# Substitutions in an antibody Fv against RsfS

Target, ribosomal silencing factor RsfS: MVDKKILDLATQIAGILEEKKAQDVRIFRVADRTVIADYFVIATGTSSTHVKALTDEVEFKLGEEGKYPTHSEGYDHAGWIVLDYDSILVHVFQKDSREFFKLEKLWADAEEIKSHMDAKKEGNGK

Starting Fv, with heavy and light chains each numbered sequentially: VH: QVQLKQSGPGLVAPSQSLSITCTVSGFSDNSYITSWVRQPPGKGLEWLGVIFLGQITNYNSALKSRLTISKDNSKSQVFLKMNSLQSEDTARYYCASGSPDSQRFDYWGQGTSVTVSA VL: DVLMTQSPLSLPVSLGDQASISCRSSQSLLSSNGNNYLEWYLQKPGQSPKLLIYKASNRASGVPNRFSGSGSGTDFTLKISRVEAEDLGVYYCFQNYGVPDTFGGGTKLEIK

Backbone model:
Amino acid sequence: MVDKKILDLATQIAGILEEKKAQDVRIFRVADRTVIADYFVIATGTSSTHVKALTDEVEFKLGEEGKYPTHSEGYDHAGWIVLDYDSILVHVFQKDSREFFKLEKLWADAEEIKSHMDAKKEGNGK
Amino acid sequence: QVQLKQSGPGLVAPSQSLSITCTVSGFSDNSYITSWVRQPPGKGLEWLGVIFLGQITNYNSALKSRLTISKDNSKSQVFLKMNSLQSEDTARYYCASGSPDSQRFDYWGQGTSVTVSA
Amino acid sequence: DVLMTQSPLSLPVSLGDQASISCRSSQSLLSSNGNNYLEWYLQKPGQSPKLLIYKASNRASGVPNRFSGSGSGTDFTLKISRVEAEDLGVYYCFQNYGVPDTFGGGTKLEIK
């Protein structure tokens, strides 16, 4: 199914972010809330350098599979970087920016996908 | 140097739609956040909505059924559309922008005066 | 929605006076990272609003040091240590922590 392929890609992206030590990686299904994407993948980096490294790694790994973002925003500032993979928006924040912009609160009722967390190591607390 | 320039009609018939364009220059790679604010004559400021990175929007609760904020990154333009205008929508409309990391709106457009004839 | 209540509605002053404007929010604006997401704007007659203070106490670029903001949680104050003619206009508090964002009703600073 097309939705399963999109969910598999979102889960892959979350895995890349978790392997590179992103904090609080979450996936939300937003397809029935907005037309801009089917899924959001949201993560926190510990610094501007870490936020850039996280998004660079996502682009690198997906690029090896011939997948490229159609649009990206926020790289220079790195308080919040968006990678637009059409059906998936990847959001990587520094902690203060994640608190300020409150994306999770805007879609608090959206279904959270937790399958990527089934055997996860707890990645934050540092 | 960041600049916001607004364009749009000054007179709108009742029940019609309003469209205002805010042309934004001076930010790198179109990484800016834009809010819309209006002010009826002699009255205070009213926040209308915001567009974040990734085309993500949030709207004034009382007006959200009539509002659309969108962005064209290729033209560095942000748009406000409001449907079903009435005389109460007569106001000066402002766009305001800032970078995501500043978490504030440092730059304001000159405002667009909109009159809805009764 | 977060209700923002300003007082006074009108504040007549003489040039050189100290002025003090209050803003109260119906909900706390203090985030877990220690920031209060409260801003102050000045709108002079015929002009766009101009940001004076962000995060309750930080002066925006180019704002004179006679402007100071203070407060935390639900109670905030803007002070002007010596009012000048260019300070006259309407002052608005604004919160961008609760969803949606909201303005206070305004305080007009005017000459006696």
């Amino acid at each position: 199914m097309v939705d399963k392929k999109i969910l598999d890609l979102a889960t892959q992206i979350a895995g890349i972010l978790e392997e590179k030590k992103a904090q609080d990686v979450r996936i939300f299904r937003v397809a029935d809330r907005t037309v801009i994407a089917d899924y959001f993948v949201i993560a926190t980096g510990t610094s501007s350098t870490h936020v850039k490294a996280l998004t660079d790694e996502v682009e690198f790994k997906l690029g090896e599979e011939g997948k490229y973002p159609t649009h990206s925003e926020g790289y220079d500032h790195a308080g919040w970087i968006v990678l637009d993979y059409d059906s998936i928006l990847v959001h990587v924040f520094q902690k203060d920016s994640r608190e300020f912009f409150k994306l999770e609160k805007l879609w608090a009722d959206a279904e959270e996908i937790k399958s990527h967390m089934d055997a996860k190591k707890e990645g934050n607390g540092k | 140097q960041v600049q916001l320039k607004q364009s749009g009609p000054g007179l709108v018939a009742p029940s019609q739609s309003l469209s205002i364009t805010c042309t934004v220059s001076g930010f790198s790679d179109n990484s800016y956040i834009t809010s819309w604010v209006r002010q009826p004559p002699g009255k205070g400021l009213e926040w209308l909505g915001v567009i974040f990175l990734g085309q993500i929007t949030n709207y004034n609760s009382a007006l959200k059924s009539r509002l659309t904020i969108s962005k064209d990154n290729s033209k560095s333009q942000v748009f406000l559309k409001m449907n079903s205008l009435q005389s109460e929508d007569t106001a000066r409309y402002y766009c305001a922008s800032g970078s995501p990391d500043s978490q504030r709106f440092d730059y304001w457009g000159q405002g667009t005066s909109v009159t809805v004839s009764a | 929605d977060v209700l923002m209540t300003q007082s006074p509605l009108s504040l007549p002053v003489s040039l050189g006076d100290q002025a003090s404007i209050s803003c109260r929010s119906s909900q706390s604006l203090l985030s877990s990272n220690g920031n209060n997401y409260l801003e102050w704007y000045l709108q002079k007659p015929g002009q766009s609003p101009k940001l004076l203070i962000y995060k309750a106490s930080n002066r925006a670029s180019g704002v004179p040091n006679r402007f100071s903001g203070s407060g935390s949680g639900t109670d905030f104050t803007l002070k002007i240590s010596r009012v000048e003619a260019e300070d006259l206009g309407v002052y608005y508090c604004f919160q961008n922590y609760g969803v949606p964002d909201t303005f206070g009703g305004g305080t007009k600073l005017e000459i006696k």

All structures and changes in binding described here are predictions, not measurements.

## Heavy Q103->P

Problem. Heavy Q103, in CDR-H3, rests against target F100. What happens with proline there?

Solution. Predicted binding is weaker. Proline only grazes target F100, and light Y97 loses its backbone hydrogen bond to target K102. Poorer cover of the aromatic ring probably contributes.

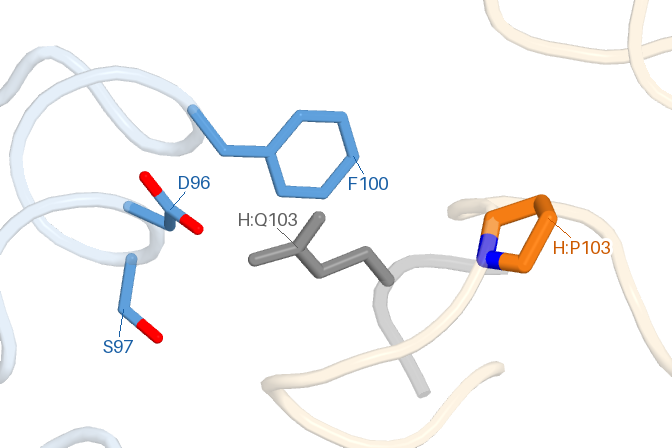
Heavy Q103->P, with the old side chain gray, the new one orange, and target D96, S97 and F100 blue. Dashes in these pictures mark polar contacts in a single prediction; the text follows the consensus of the predictions, so the two can differ.

## Heavy L53->P/Q55->V

Problem. In CDR-H2, heavy L53 lies against target E73, W80 and V82, while heavy Q55 brushes target I36. How do proline and valine fare?

Solution. Predicted binding is greatly reduced. The mutant cannot be placed reliably on the target, so its contacts are unknown. Proline may distort the loop, but either substitution could be responsible.

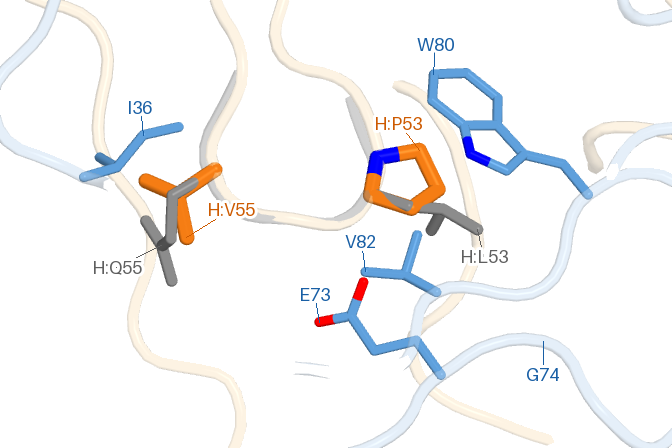
Heavy L53->P/Q55->V with target I36, E73, W80 and V82.

## Heavy L53->F

Problem. Does phenylalanine suit the spot heavy L53 occupies against target E73, W80 and V82?

Solution. The mutant has weaker predicted binding. The ring keeps those neighbours and reaches target G74, but heavy S31 loses its hydrogen bond to that glycine, and heavy I56 leaves target W107. The bulkier shape may unsettle nearby contacts.

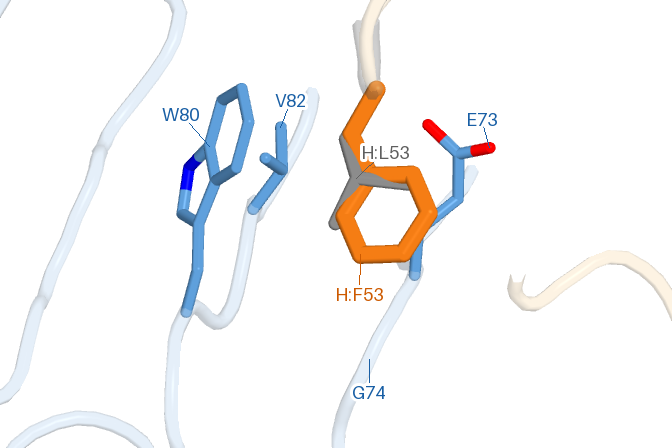
Heavy L53->F with target E73, G74, W80 and V82.

## Heavy L53->I/Q103->P

Problem. Heavy L53 touches target E73, W80 and V82, and heavy Q103 touches target F100. What if they become isoleucine and proline?

Solution. Predicted binding is reduced. Isoleucine keeps leucine's partners, but proline makes no lasting contact, and the salt bridge from heavy K71 to target E73 disappears. The proline was unfavorable alone, so isoleucine need not be at fault.

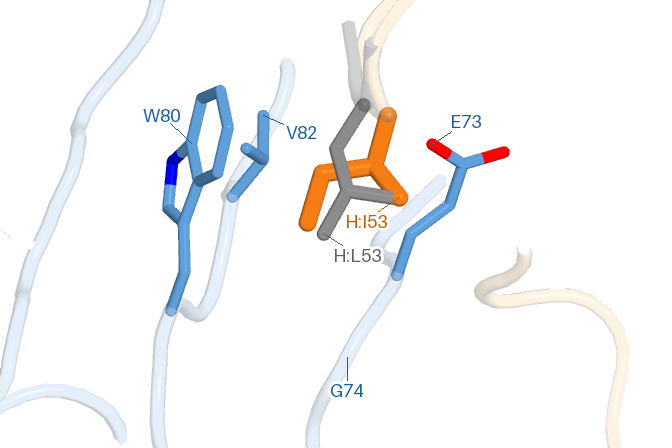
Heavy L53->I with target E73, G74, W80 and V82.

## Heavy S31->D

Problem. Heavy S31, in CDR-H1, hydrogen-bonds to the backbone of target G74. What does aspartate do?

Solution. It weakens predicted binding, leaving the starting Fv as the best design so far. Aspartate keeps the bond and touches target H77, but heavy K71 loses its salt bridge to target E73. Negative charge may be unwelcome near target E73 and D76.

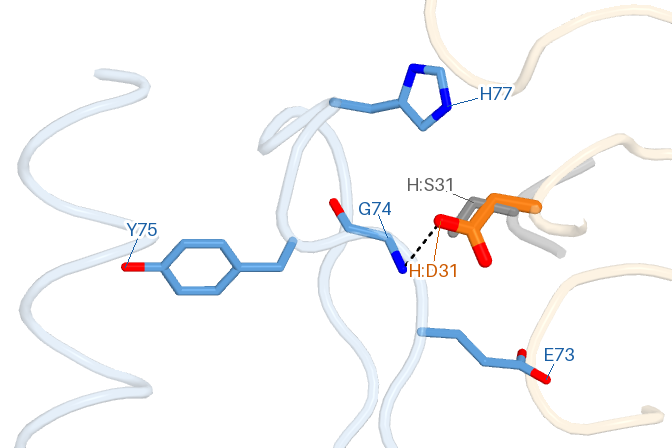
Heavy S31->D with target E73, G74, Y75 and H77.

## Heavy P100->I

Problem. Heavy P100, in CDR-H3, sits against target F101. How does isoleucine compare?

Solution. Predicted binding is stronger, and this mutant becomes the best design so far. Isoleucine touches both target F101 and H77, and heavy D29 and S31 also engage that histidine. A branched hydrophobic side chain plausibly fits the space between the rings, outweighing a lost salt bridge to target E73 and a lost hydrogen bond to target K102.

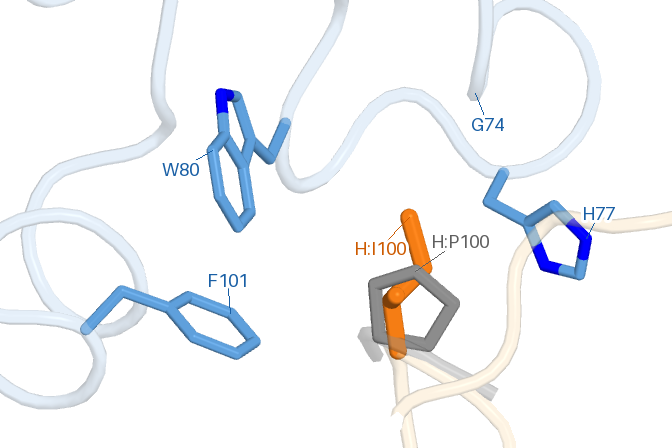
Heavy P100->I with target G74, H77, W80 and F101.

## Heavy Q103->L

Problem. Heavy Q103 now hydrogen-bonds to target S97 as well as touching F100. What follows from replacing it with leucine?

Solution. Weaker predicted binding follows. Leucine contacts target F100 and F101, but its side chain cannot hydrogen-bond to S97. This suggests that glutamine's polar tip is worth more here than extra hydrophobic contact.

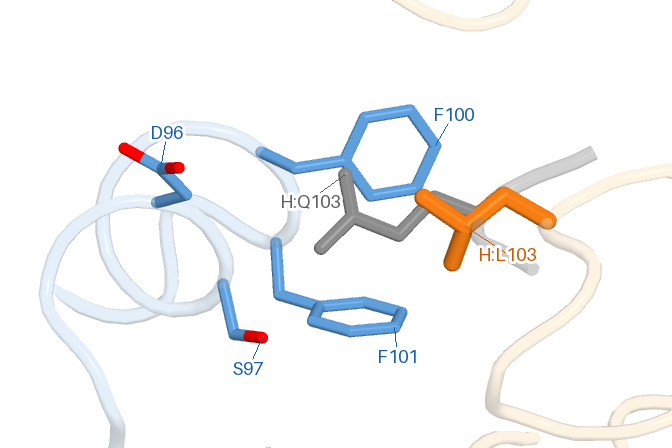
Heavy Q103->L with target D96, S97, F100 and F101.

## Heavy Q103->S / light Y37->D

Problem. Heavy Q103 and light Y37, in CDR-L1, both touch target F100, and the glutamine also bonds to target S97. How do serine and aspartate perform?

Solution. Predicted binding is much weaker. Serine still touches target F100 but lacks the S97 bond, while aspartate gives up F100 for a salt bridge with target K102. The ion pair apparently cannot repay these losses, though the substitutions' effects cannot be separated.

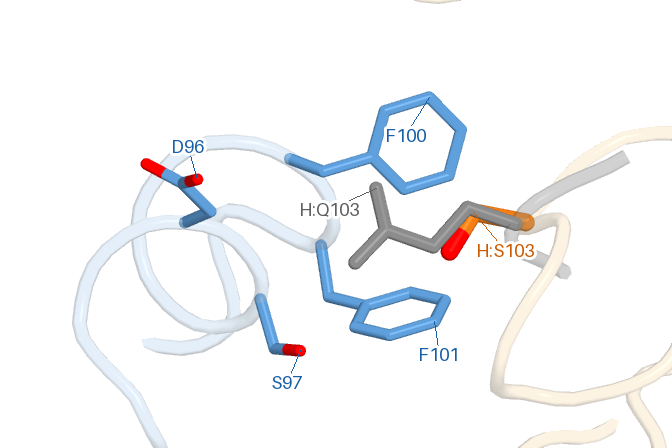
Heavy Q103->S with target D96, S97, F100 and F101.

## Heavy I100->Y

Problem. Heavy I100 contacts target H77 and F101. What is the effect of tyrosine?

Solution. Predicted binding is reduced. Tyrosine keeps both contacts and hydrogen-bonds to the target backbone at G74, A78, G79 and W80, yet heavy D29 and S31 lose hold of target H77. Accommodating the large ring may cost more than its bonds return.

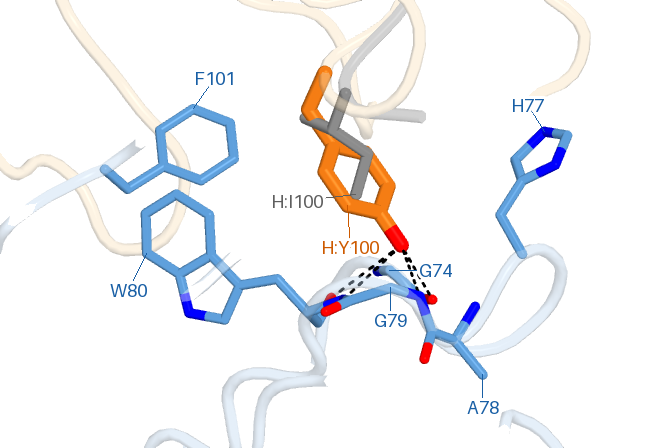
Heavy I100->Y with target G74, H77, A78, G79, W80 and F101.

## Light V99->K

Problem. Light V99, in CDR-L3, lies against target K102, K105 and L106. What happens when it becomes lysine?

Solution. Predicted binding improves, and the substitution is carried forward with heavy I100. Lysine retains only target L106, while light Y97 gains contact with target F100 and K102, including a backbone hydrogen bond to the latter that light N96 gives up. The loop may settle more favorably; lysine's own contacts do not explain the gain.

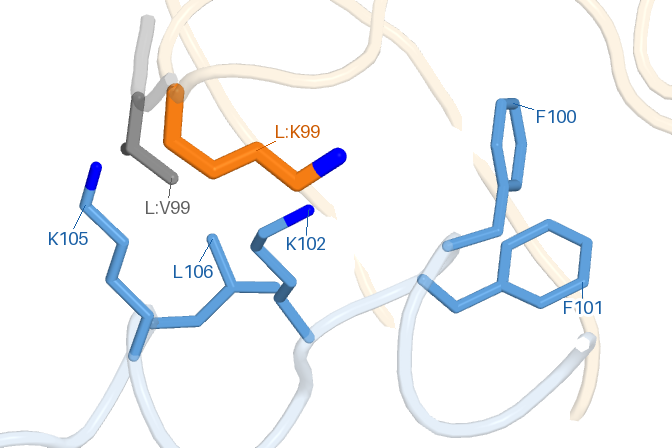
Light V99->K with target F100, K102, K105 and L106.

## Heavy I100->F/D101->P

Problem. Heavy I100 now touches target H77, W80 and F101, and neighbouring heavy D101 hydrogen-bonds to that histidine. How does a phenylalanine and proline pair compare?

Solution. The pair gives weaker predicted binding. Both residues keep their neighbours, but target H77 loses its hydrogen bonds from heavy positions 101 and 29. That loss is a likely cause, although the larger ring may also contribute.

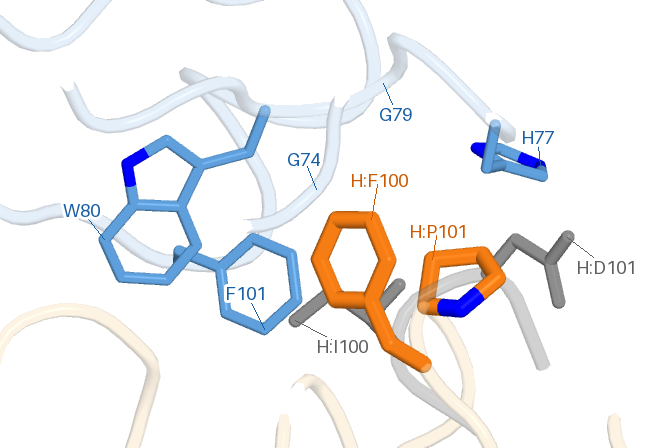
Heavy I100->F/D101->P with target H77, W80 and F101.

## Light Y97->T

Problem. Light Y97, in CDR-L3, lies across target E99, F100 and K102, hydrogen-bonding to E99 and, through its backbone, to K102. What does threonine change?

Solution. Predicted binding is sharply reduced. Threonine has no persistent contact with the target, and light S32 and N33 lose hydrogen bonds to target E99 and D96, respectively. Tyrosine's reach and broad ring probably help seat both light-chain loops against this helix.

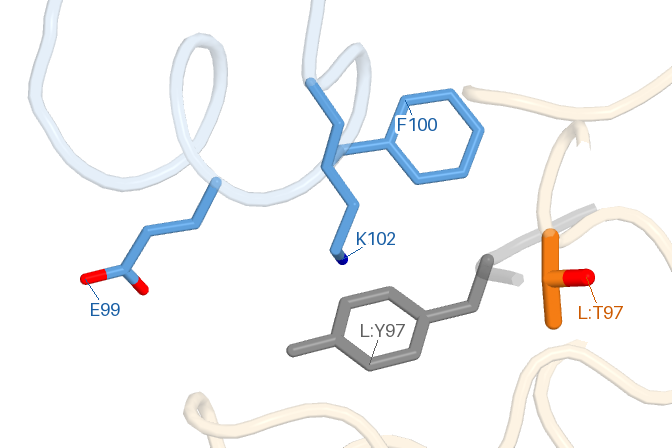
Light Y97->T with target E99, F100 and K102.

## Heavy G54->A / light P100->T

Problem. Heavy G54, in CDR-H2, hydrogen-bonds through its backbone to target E73, while light P100, in CDR-L3, has no regular partner on the target. What do alanine and threonine bring?

Solution. Predicted binding is stronger, and both join the best design so far. Alanine keeps the backbone bond, and threonine remains without a partner. Elsewhere, heavy Q103 bonds to target S97 and light N96 to target K102, while some packing is lost. Altered loop flexibility may be the reason, but neither substitution can be credited alone.

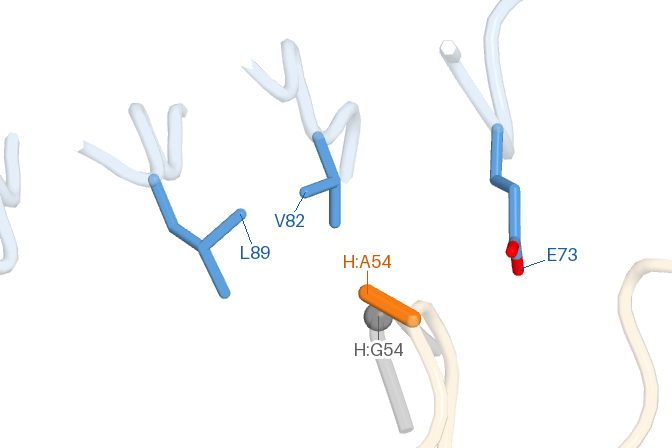
Heavy G54->A with target E73, V82 and L89.

## Heavy Q103->D

Problem. Heavy Q103 bonds to target S97 and leans on F100. How does aspartate fare in its place?

Solution. This mutant's predicted binding is weaker. Contact with target F100 survives, but the S97 bond does not. Aspartate is probably too short, and its charge may sit poorly near target D96.

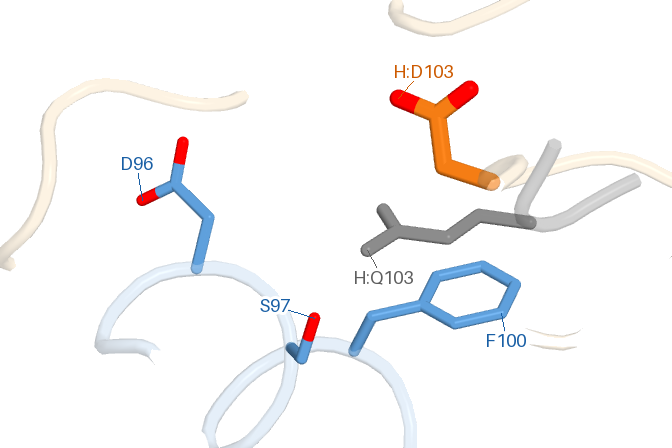
Heavy Q103->D with target D96, S97 and F100.

## Heavy S31->T / light N96->R

Problem. Heavy S31 bonds to the backbone of target G74 and touches H77; light N96, in CDR-L3, bonds through its own backbone to target K102. What results from threonine and arginine?

Solution. Together they reduce predicted binding. Threonine bonds to target H77 instead of G74, while arginine keeps the backbone bond and adds contact with target F100. The lost bond or arginine's bulk and charge could be responsible.

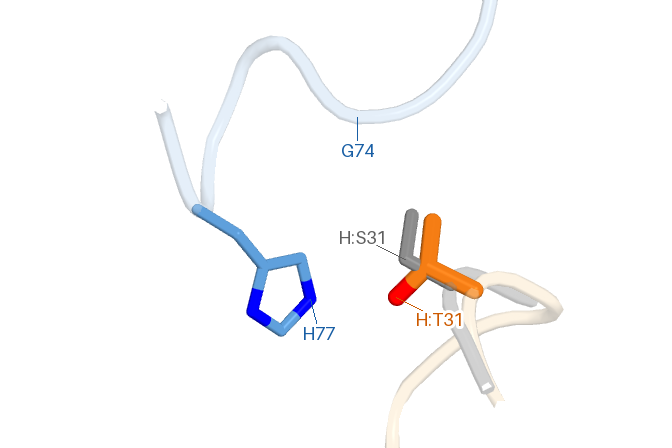
Heavy S31->T with target G74 and H77.

## Light S32->K

Problem. Light S32, in CDR-L1, hydrogen-bonds to target E99. What does lysine do beside this acidic residue?

Solution. Predicted binding is essentially unchanged, and the substitution is not kept. Lysine only brushes target E99 and forms no salt bridge. Light N35 and Y37 gain hydrogen bonds to that glutamate, perhaps making up for the serine's.

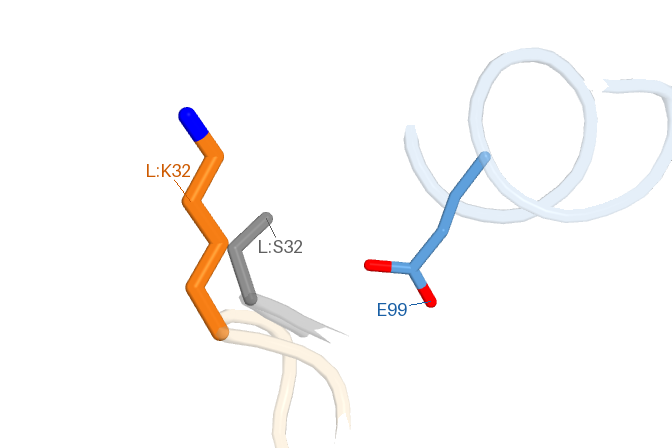
Light S32->K with target E99.

## The final design and what RsfS wants

The best design overall carries heavy G54->A/P100->I and light V99->K/P100->T. Its predicted binding is much stronger than that of the starting Fv, and its interface is modelled with confidence.

Final Fv: VH: QVQLKQSGPGLVAPSQSLSITCTVSGFSDNSYITSWVRQPPGKGLEWLGVIFLAQITNYNSALKSRLTISKDNSKSQVFLKMNSLQSEDTARYYCASGSIDSQRFDYWGQGTSVTVSA VL: DVLMTQSPLSLPVSLGDQASISCRSSQSLLSSNGNNYLEWYLQKPGQSPKLLIYKASNRASGVPNRFSGSGSGTDFTLKISRVEAEDLGVYYCFQNYGKTDTFGGGTKLEIK

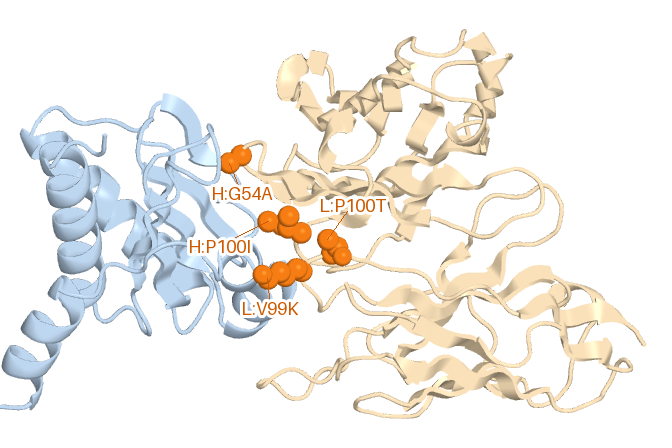
The whole final complex, with the target pale blue, the binder pale orange and the side chains that differ from the start as orange spheres.

The predictions favor closely fitted hydrophobic cover of target W80, V82, F100 and F101, supplied by heavy I33, F52, L53 and I100 and light Y37. Medium aliphatic side chains suit heavy 53 and 100, where aromatic replacements fare worse even when they add contacts.

Around this core, they favor polar groups of suitable reach: heavy S31 for the backbone of target G74, heavy D101 for target H77, and heavy Q103 for target S97 and F100. In CDR-L3, whose backbone holds target K102 and K105, they favor tyrosine at light 97 and lysine at light 99, the latter apparently acting indirectly. Heavy A54 and light T100 are supported only as a pair.

The predictions argue against proline, leucine or aspartate at heavy 103 and aspartate at heavy 31. The largest predicted losses come from shrinking light Y97 and from the double mutants that remove the ring of light Y37 or put proline at heavy 53.